Mutations in a minibinder against a nickel-type superoxide dismutase maturation protease

A phenylalanine on an exposed strand marks this site, with a second phenylalanine beside it and several arginines nearby. The target is the nickel-type superoxide dismutase maturation protease from an unclassified member of the Caldilineaceae, and the binder is a 69-residue miniprotein. All structures here are computed, and every statement about binding is inferred from them rather than measured.

Target sequence: MSLTTPPAETETDIGLAERTSLPGDIRSAEHEPLPTAGRRELILRLCNLRRKIRVRGPSMLPAFAPGDELFLDPRAYRRRAPRVGDVVMARHPLAPQEIILKRVAFVSPDGRVFLRGDNPQASTDSRTLGLFSPEHILGRVTSRYLPS

Starting binder sequence: MLKEKSKKKIKKIIEEFKKKGNPFEVYLIKDKNGYYLIIFEEKDGKLYTYAYFLTKDGKVKPLPSYALQ

A model of the two together, with the target as the first chain:
Amino acid sequence: MSLTTPPAETETDIGLAERTSLPGDIRSAEHEPLPTAGRRELILRLCNLRRKIRVRGPSMLPAFAPGDELFLDPRAYRRRAPRVGDVVMARHPLAPQEIILKRVAFVSPDGRVFLRGDNPQASTDSRTLGLFSPEHILGRVTSRYLPS
Amino acid sequence: MLKEKSKKKIKKIIEEFKKKGNPFEVYLIKDKNGYYLIIFEEKDGKLYTYAYFLTKDGKVKPLPSYALQ
Repeated sequence: MSLTTPPAETETDIGLAERTSLPGDIRSAEHEPLPTAGRRELILRLCNLRRKIRVRGPSMLPAFAPGDELFLDPRAYRRRAPRVGDVVMARHPLAPQEIILKRVAFVSPDGRVFLRGDNPQASTDSRTLGLFSPEHILGRVTSRYLPS
Repeated sequence: MLKEKSKKKIKKIIEEFKKKGNPFEVYLIKDKNGYYLIIFEEKDGKLYTYAYFLTKDGKVKPLPSYALQ
């Protein structure tokens, strides 16, 4: 898949035979800021049902800074698909040793996802890699860990 | 390969976003059954995602749109 994403250039030279193809109603899918890990998350961590991860790099600024610690549910998508707004850990499809942290911006009907870093200046994501298949989604971030 | 009638429909969709005047980005992603057209629009500090599926035979099908913070 090849994708060109210049930020200021988005036009295609395409016309319409009829004027009936307007998008449907916009749905609002607000997401809450991630909660700080409370007692339940800490118990789940002790039961090995959460993994602690550390944010590397600036791709999720301003939401997450490098050095932030987060809890991940590696089983989050065993029984449900990712949803728009979820923050996920994913395997880079072309460099499988590389793990990335991104936000789900779109979910296709067949379950693939468009991953988007919150900081477009410092993010390698679906803007250049295309849609991610579910097998590359390793888990959902559930909370922030603040150690005091 | 996109059909000419699909290109015309995509241009009309993009023209509607230009009329809104908000910043937006357009991505065309090849799929084995056609193409996804994904548009991100920034309005009032929120990111809105609009998606369409473009079939091989030239139809454009809207997909659910979302607002993100």

In the starting model, a three-stranded sheet of the binder lies across the target's Phe106 and Phe114, while the binder's helix leans on target Ile14. Each mutant is built on the incumbent, meaning the best design so far, and is compared with it. Mutations always refer to the binder.

The first mutant combines E25L and A51Y and is predicted to be severely damaging. In the incumbent, binder Glu25 on the first strand forms a salt bridge with target Arg116, and binder Ala51 on the third strand rests against target Phe106. Leucine cannot keep the charge pair, and tyrosine puts a large ring where a methyl group sat. The mutant has no reliable modelled placement, and either change could be responsible.

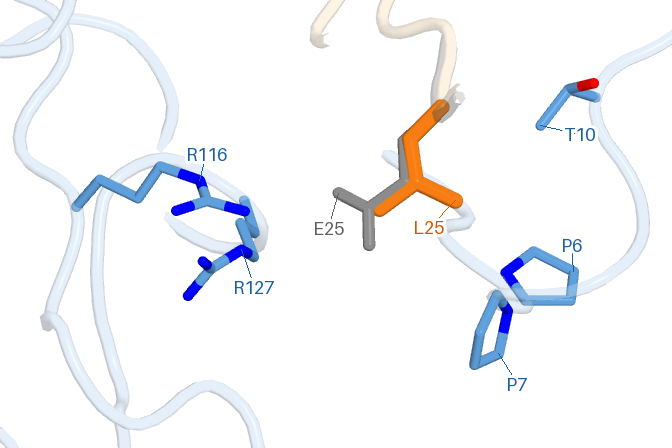
E25L, laid onto the earlier design's pose near target Arg116 and Arg127, with the old side chain in gray, the new one in orange and target residues in blue. Each close-up shows one of several predicted models, with close polar atoms joined by dashes; the description keeps to bonds found in a majority of the models.

K8N is predicted to be tolerated. Neither lysine nor asparagine at this position in the binder's helix makes a lasting contact with the target, which probably explains the indifference. With no gain, the starting design remains the incumbent.

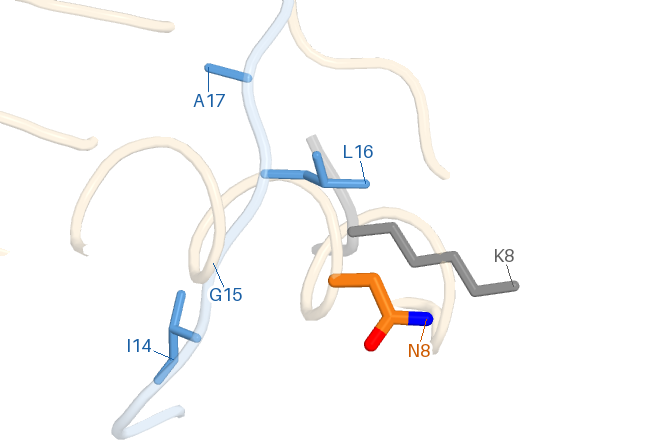
K8N, with target Ile14, Gly15, Leu16 and Ala17.

L2M is likewise predicted to be tolerated. Binder Leu2, in the loop before the helix, only grazes target Ile14, and methionine finds no stable partner. The binder shifts and its Ser65 meets target Ile26, but this brings no net benefit and the mutation is not kept.

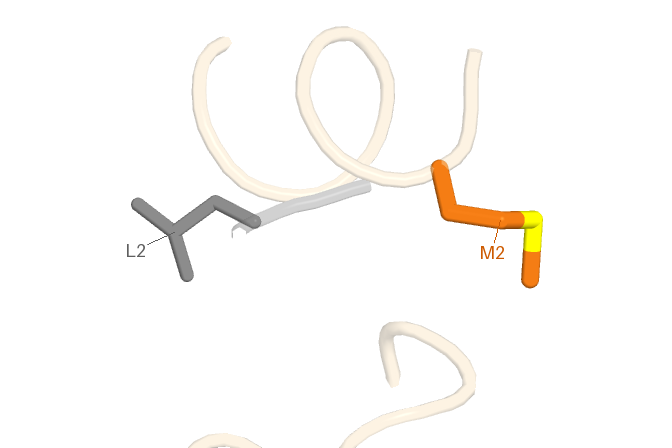
L2M, with the old binder laid onto the new pose and no target residue close enough to be drawn.

Pairing K12E with E25Q is predicted to be damaging. Binder Lys12 is a helix residue without a persistent target contact. Glutamine at position 25 keeps roughly the shape of glutamate but gives up the charge that pairs with target Arg116. That loss is a plausible cause, although the charge reversal in the helix may contribute, and the mutant's placement is too uncertain to tell.

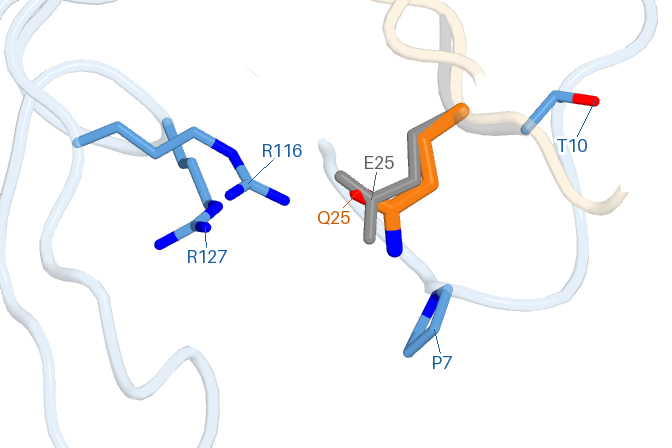
E25Q, laid onto the earlier design's pose, with target Arg116 and Arg127.

For K8H with T49F, the predicted effect is heavily damaging. Binder Thr49, on the third strand, hydrogen-bonds to the backbone of target Ala105, so it sits close to the target's main chain, where a phenyl ring may not fit. No dependable complex emerges. Because position 8 makes no lasting contact and accepts asparagine, suspicion falls mainly on the phenylalanine.

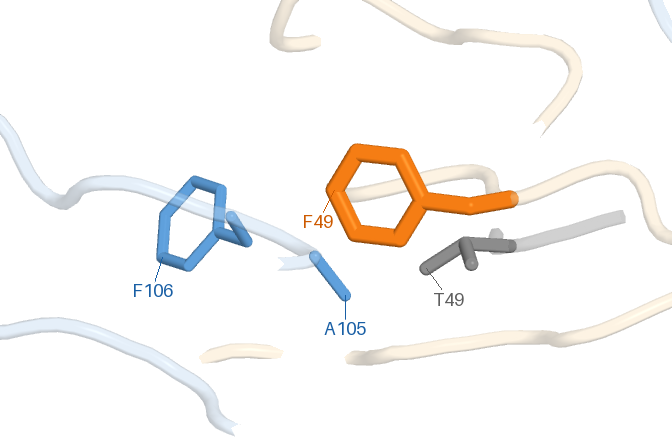
T49F, with target Ala105 and Phe106.

A51W on its own is predicted to be severely damaging. The small binder Ala51 lies directly against target Phe106, and with tryptophan in its place the binder cannot be positioned with confidence. Together with the earlier tyrosine mutant, this suggests that the target's ring already fills the space and leaves no room for another.

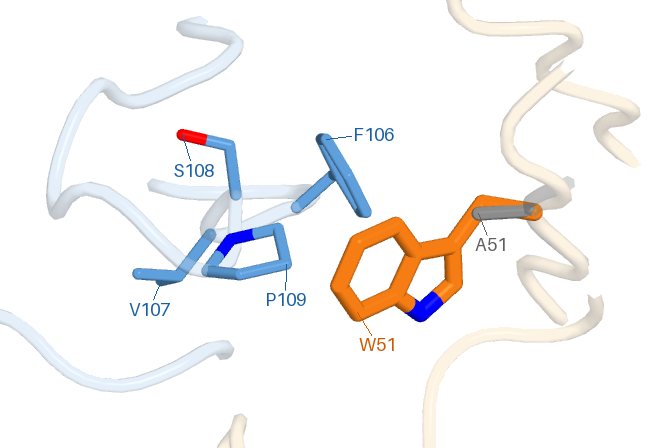
A51W, laid onto the earlier design's pose, with target Phe106, Val107, Ser108 and Pro109.

A mutant carrying K18L and F40T is predicted to be damaging. Binder Lys18, in the helix, has no regular target partner in this incumbent, whereas Phe40 on the second strand spans target Ala105, Phe114 and Arg116. Threonine is too short and polar to provide the same cover. This is the likelier cause, but the mutations are not separated and the mutant's pose is unresolved.

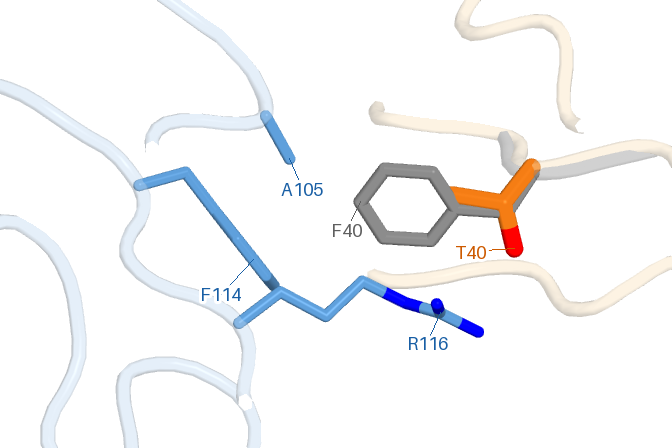
F40T, laid onto the earlier design's pose, with target Ala105, Phe114 and Arg116.

Y27N and I29L, both on the first strand, are together predicted to be advantageous. Binder Tyr27 lies against target Phe114 and Arg127; the smaller asparagine keeps the Phe114 contact and hydrogen-bonds to target Arg19. Leucine at position 29 retains isoleucine's contacts with target Phe114 and Leu131 and also reaches Ala8. The binder shifts, bringing its Phe24 against target Ser21 and its Glu25 against target Arg19 and Arg127. The strand may simply seat better, though neither mutation can be credited alone. This mutant becomes the incumbent.

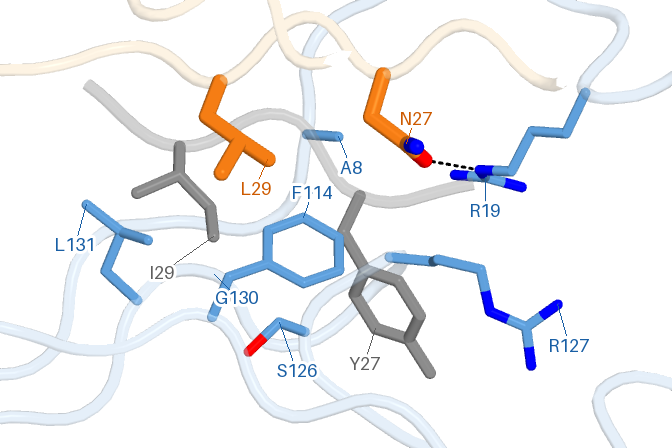
Y27N and I29L, with target Ala8, Arg19, Phe114, Arg127 and Leu131.

The next mutation, I38L, is predicted to be tolerated. Binder Ile38 on the second strand touches both target Phe106 and Phe114, and leucine, equally hydrophobic and of the same size, does too. A shift in pose costs the contacts of binder Pro23, Phe24 and Gly45 with target Ile26, Ser21 and Glu30, respectively, without evident penalty. Isoleucine stays.

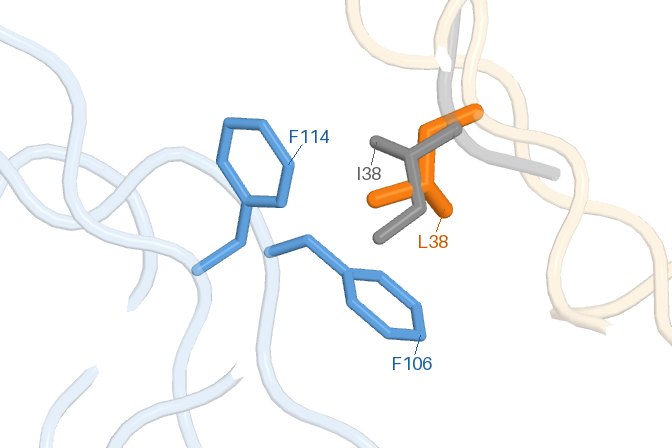
I38L, with target Phe106 and Phe114.

Combining N27D with L29V is predicted to be strongly damaging, and leaves no trustworthy pose. Aspartate places a charge beside target Phe114, where the binder's neutral Asn27 packs while bonding to target Arg19. Valine is shorter than binder Leu29 and may fall short of target Phe114 and Leu131. Either could undo the fit of the first strand.

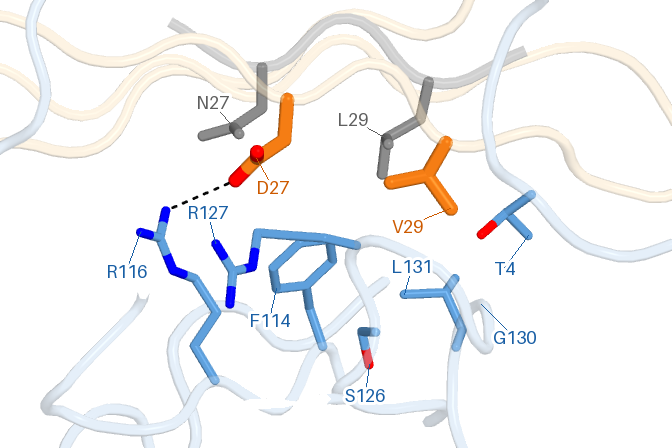
N27D and L29V, with target Phe114, Arg116, Arg127 and Leu131.

I38Q is predicted to be severely damaging. It replaces the binder's hydrocarbon contact with target Phe106 and Phe114 by a polar amide, and the complex is no longer modelled convincingly. Since leucine serves as well as isoleucine here, the requirement appears to be hydrophobic character more than a particular branching pattern.

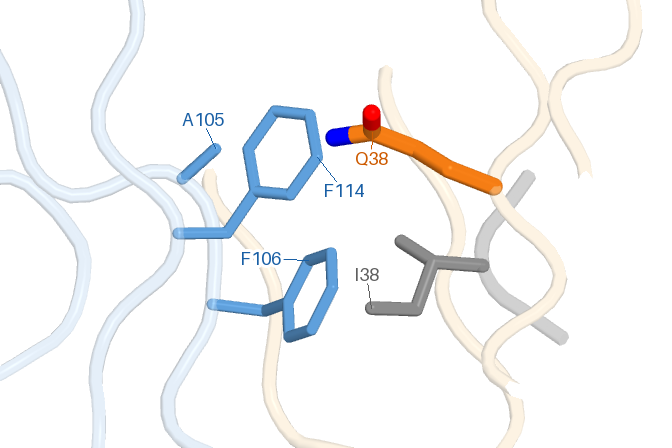
I38Q, with target Ala105, Phe106 and Phe114.

With F40D, the prediction is a heavily damaging effect. The aspartate forms a salt bridge with target Arg116, but it loses the contacts that binder Phe40 makes with target Ala105 and Phe114, and the binder adopts a different pose. A new charge pair apparently cannot repay the loss of a ring that covers nonpolar surface.

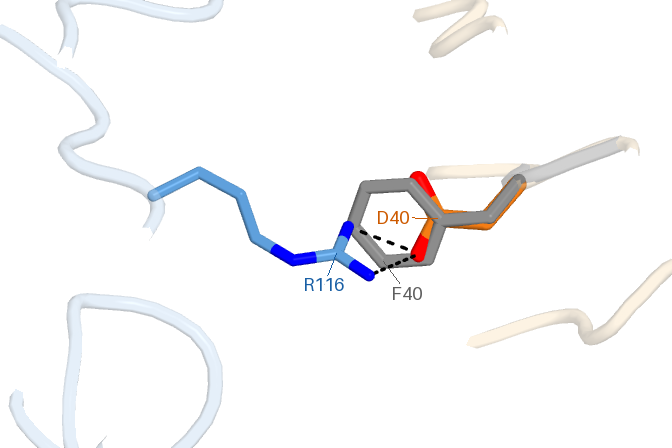
F40D, with the old binder laid onto the new pose and target Arg116 drawn.

The pair K11I and G45K is predicted to be tolerated. Binder Lys11 in the helix only brushes target Asp13 and Ile14, while Gly45 in a loop makes a main-chain hydrogen bond with target Glu30. Neither replacement holds a contact, and as the binder shifts, its Pro23, Phe24 and Glu25 lose their packing against target Ile26, Ser21 and Arg127, respectively. These interactions seem dispensable, and the incumbent is unchanged.

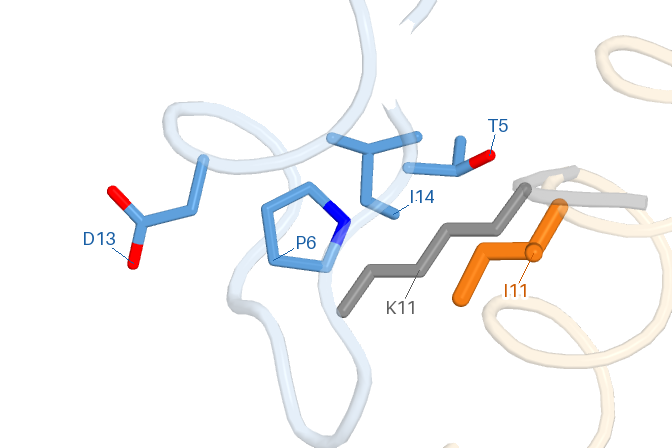
K11I, with target Thr5, Pro6, Asp13 and Ile14.

L63F with Q69N, both in the binder's C-terminal loop, is predicted to be advantageous. Phenylalanine keeps leucine's contacts with target Phe106 and Pro109 and may offer them a broader surface. Binder Gln69 bonds through its backbone to target His31 and Glu32, whereas asparagine bonds to the backbone of target Glu30 and rests on His31. Binder Leu68 gains a backbone hydrogen bond to target His31, and Leu29 reaches target Gly130, while some peripheral contacts of binder Phe24, Glu25 and Gly45 disappear. The benefit cannot be divided between the mutations, and both enter the new incumbent.

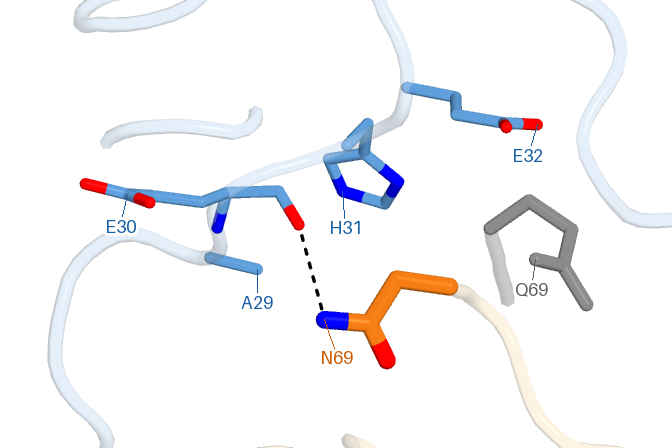
Q69N, with target Ala29, Glu30, His31 and Glu32.

L2I together with L47F is predicted to be strongly damaging. At position 2, where leucine has no stable contact, isoleucine merely skims target Thr10. On the third strand, binder Leu47 nestles against target Ile26 and Ala29; phenylalanine loses both and only brushes target Arg116 in a shifted pose. Given that position 2 accepts methionine, a poor fit of the ring at position 47 is the more probable explanation.

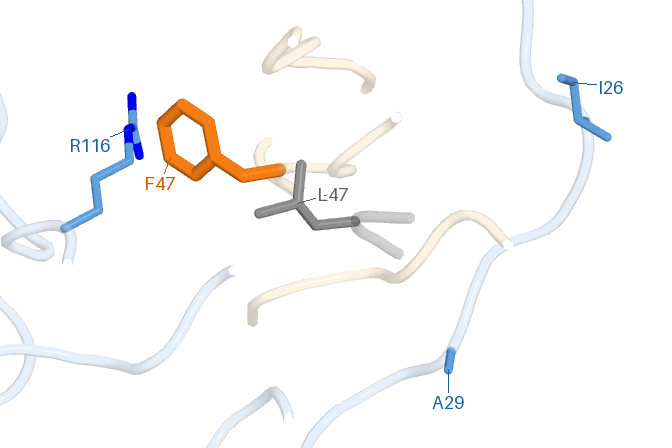
L47F, with target Ile26, Ala29 and Arg116.

The combination of L29I and Y66A is predicted to be damaging. Isoleucine at binder position 29 keeps target Phe114 and Gly130 but loses Leu131, and alanine in the C-terminal loop gives up the packing of Tyr66 on target Val84. Binder Leu68 also loses its hydrogen bond to target His31, although Gly45 regains its bond to target Glu30. Reduced nonpolar contact at either mutated position could account for the decline.

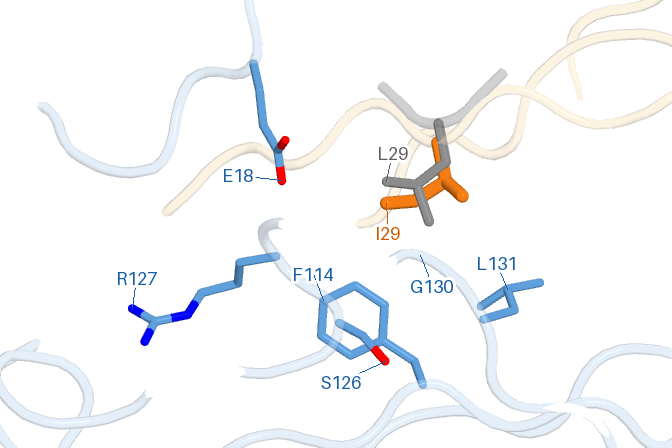
L29I, with target Phe114, Arg127, Gly130 and Leu131.

T49V is predicted to be advantageous. Valine has nearly the shape of threonine but cannot hydrogen-bond to the backbone of target Ala105, which it touches only lightly. The binder's Tyr66 now bonds to that backbone instead, and its Leu68 packs against target Arg103, while the Leu29 contact with target Gly130 and the Leu68 bond to target His31 are lost. One reading is that a small nonpolar residue suits this tight spot and frees the target backbone for another partner. The mutant takes over as incumbent.

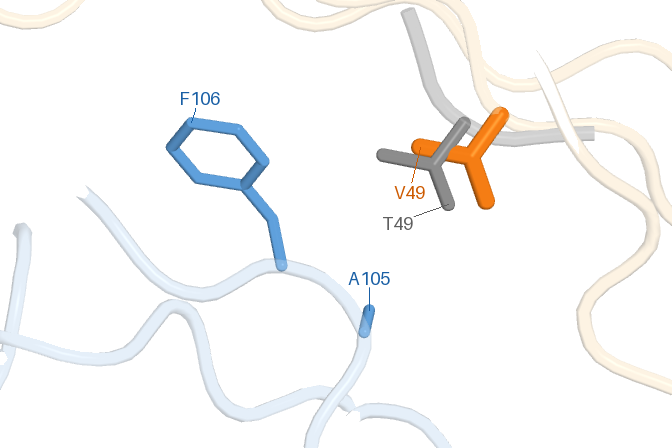
T49V, with target Ala105 and Phe106.

Introducing D31F and Y36V is predicted to be severely damaging. Binder Asp31, in a loop, forms a salt bridge with target Arg112 but sits near the like charge of target Asp110. Phenylalanine removes both interactions and touches target Ser108, Asp110, Arg112 and Leu131 in a different pose. On the second strand, valine keeps none of the contacts of binder Tyr36 with target Phe106, Ser108, Pro109 and Leu131. The lost ring, the lost salt bridge or both may outweigh the new packing.

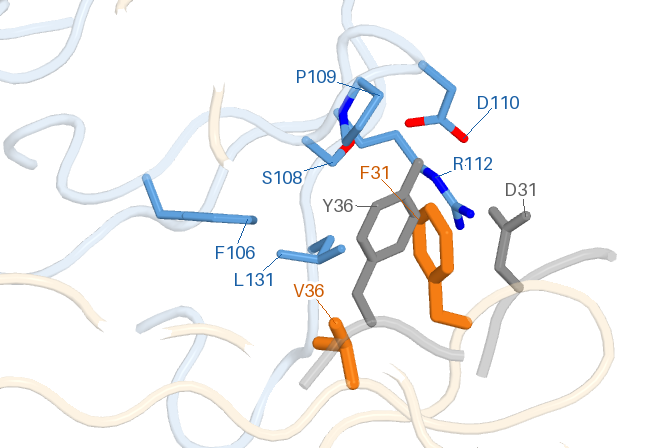
D31F and Y36V, with target Phe106, Ser108, Pro109, Asp110, Arg112 and Leu131.

K18E with F40D is predicted to be heavily damaging. In this incumbent, binder Lys18 forms a salt bridge with target Glu18 and touches target Thr20; glutamate loses both. Aspartate at position 40 again pairs with target Arg116, abandons target Ala105 and Phe114, and comes with an altered pose. F40D alone is very costly in an earlier incumbent, so the part played by K18E remains unclear.

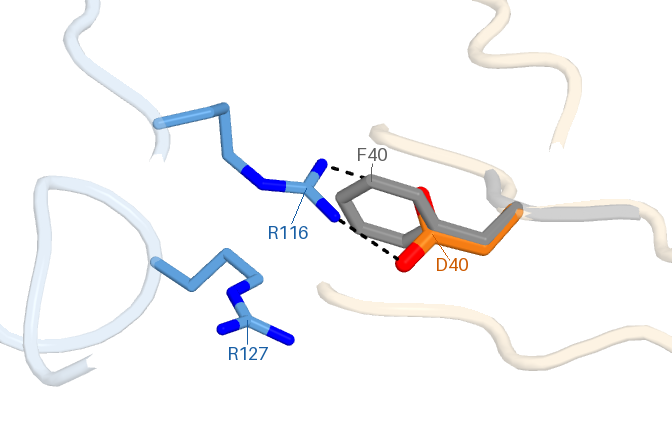
F40D, with the old binder laid onto the new pose and target Arg116 and Arg127 drawn.

The best design overall carries Y27N, I29L, T49V, L63F and Q69N. It is predicted to be a large improvement on the starting binder, and its interface is modelled with confidence.

Final binder sequence: MLKEKSKKKIKKIIEEFKKKGNPFEVNLLKDKNGYYLIIFEEKDGKLYVYAYFLTKDGKVKPFPSYALN

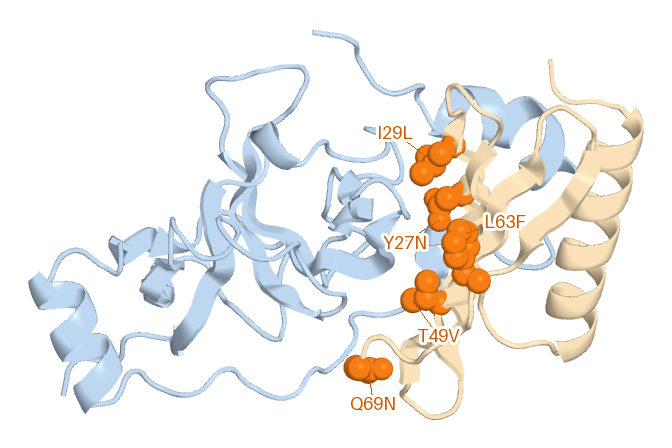
The whole final complex, with the target in pale blue, the binder in pale orange and the side chains that differ from the start as orange spheres.

The predictions favor a binder that covers target Phe106 and Phe114 with closely fitted nonpolar side chains: isoleucine or leucine at binder position 38, phenylalanine at 40, a small alanine at 51, and valine at 49 beside target Ala105. Around this core, with evidence only from paired mutations, they favor binder Asn27 and Leu29 over target Phe114, Tyr36 and Phe63 over target Phe106 and Pro109, Leu47 against target Ile26 and Ala29, and Tyr66 and Asn69 securing the C-terminal loop. Acidic residues appear to belong at the rim, where binder Glu25 meets target Arg116 and Arg127 and binder Asp31 meets target Arg112. Binder positions 2, 8, 11 and 45 accept some substitution. The changes to avoid are polar or charged residues at binder positions 38 and 40, even when they offer a salt bridge, and large rings at 51 and probably at 47 and 49.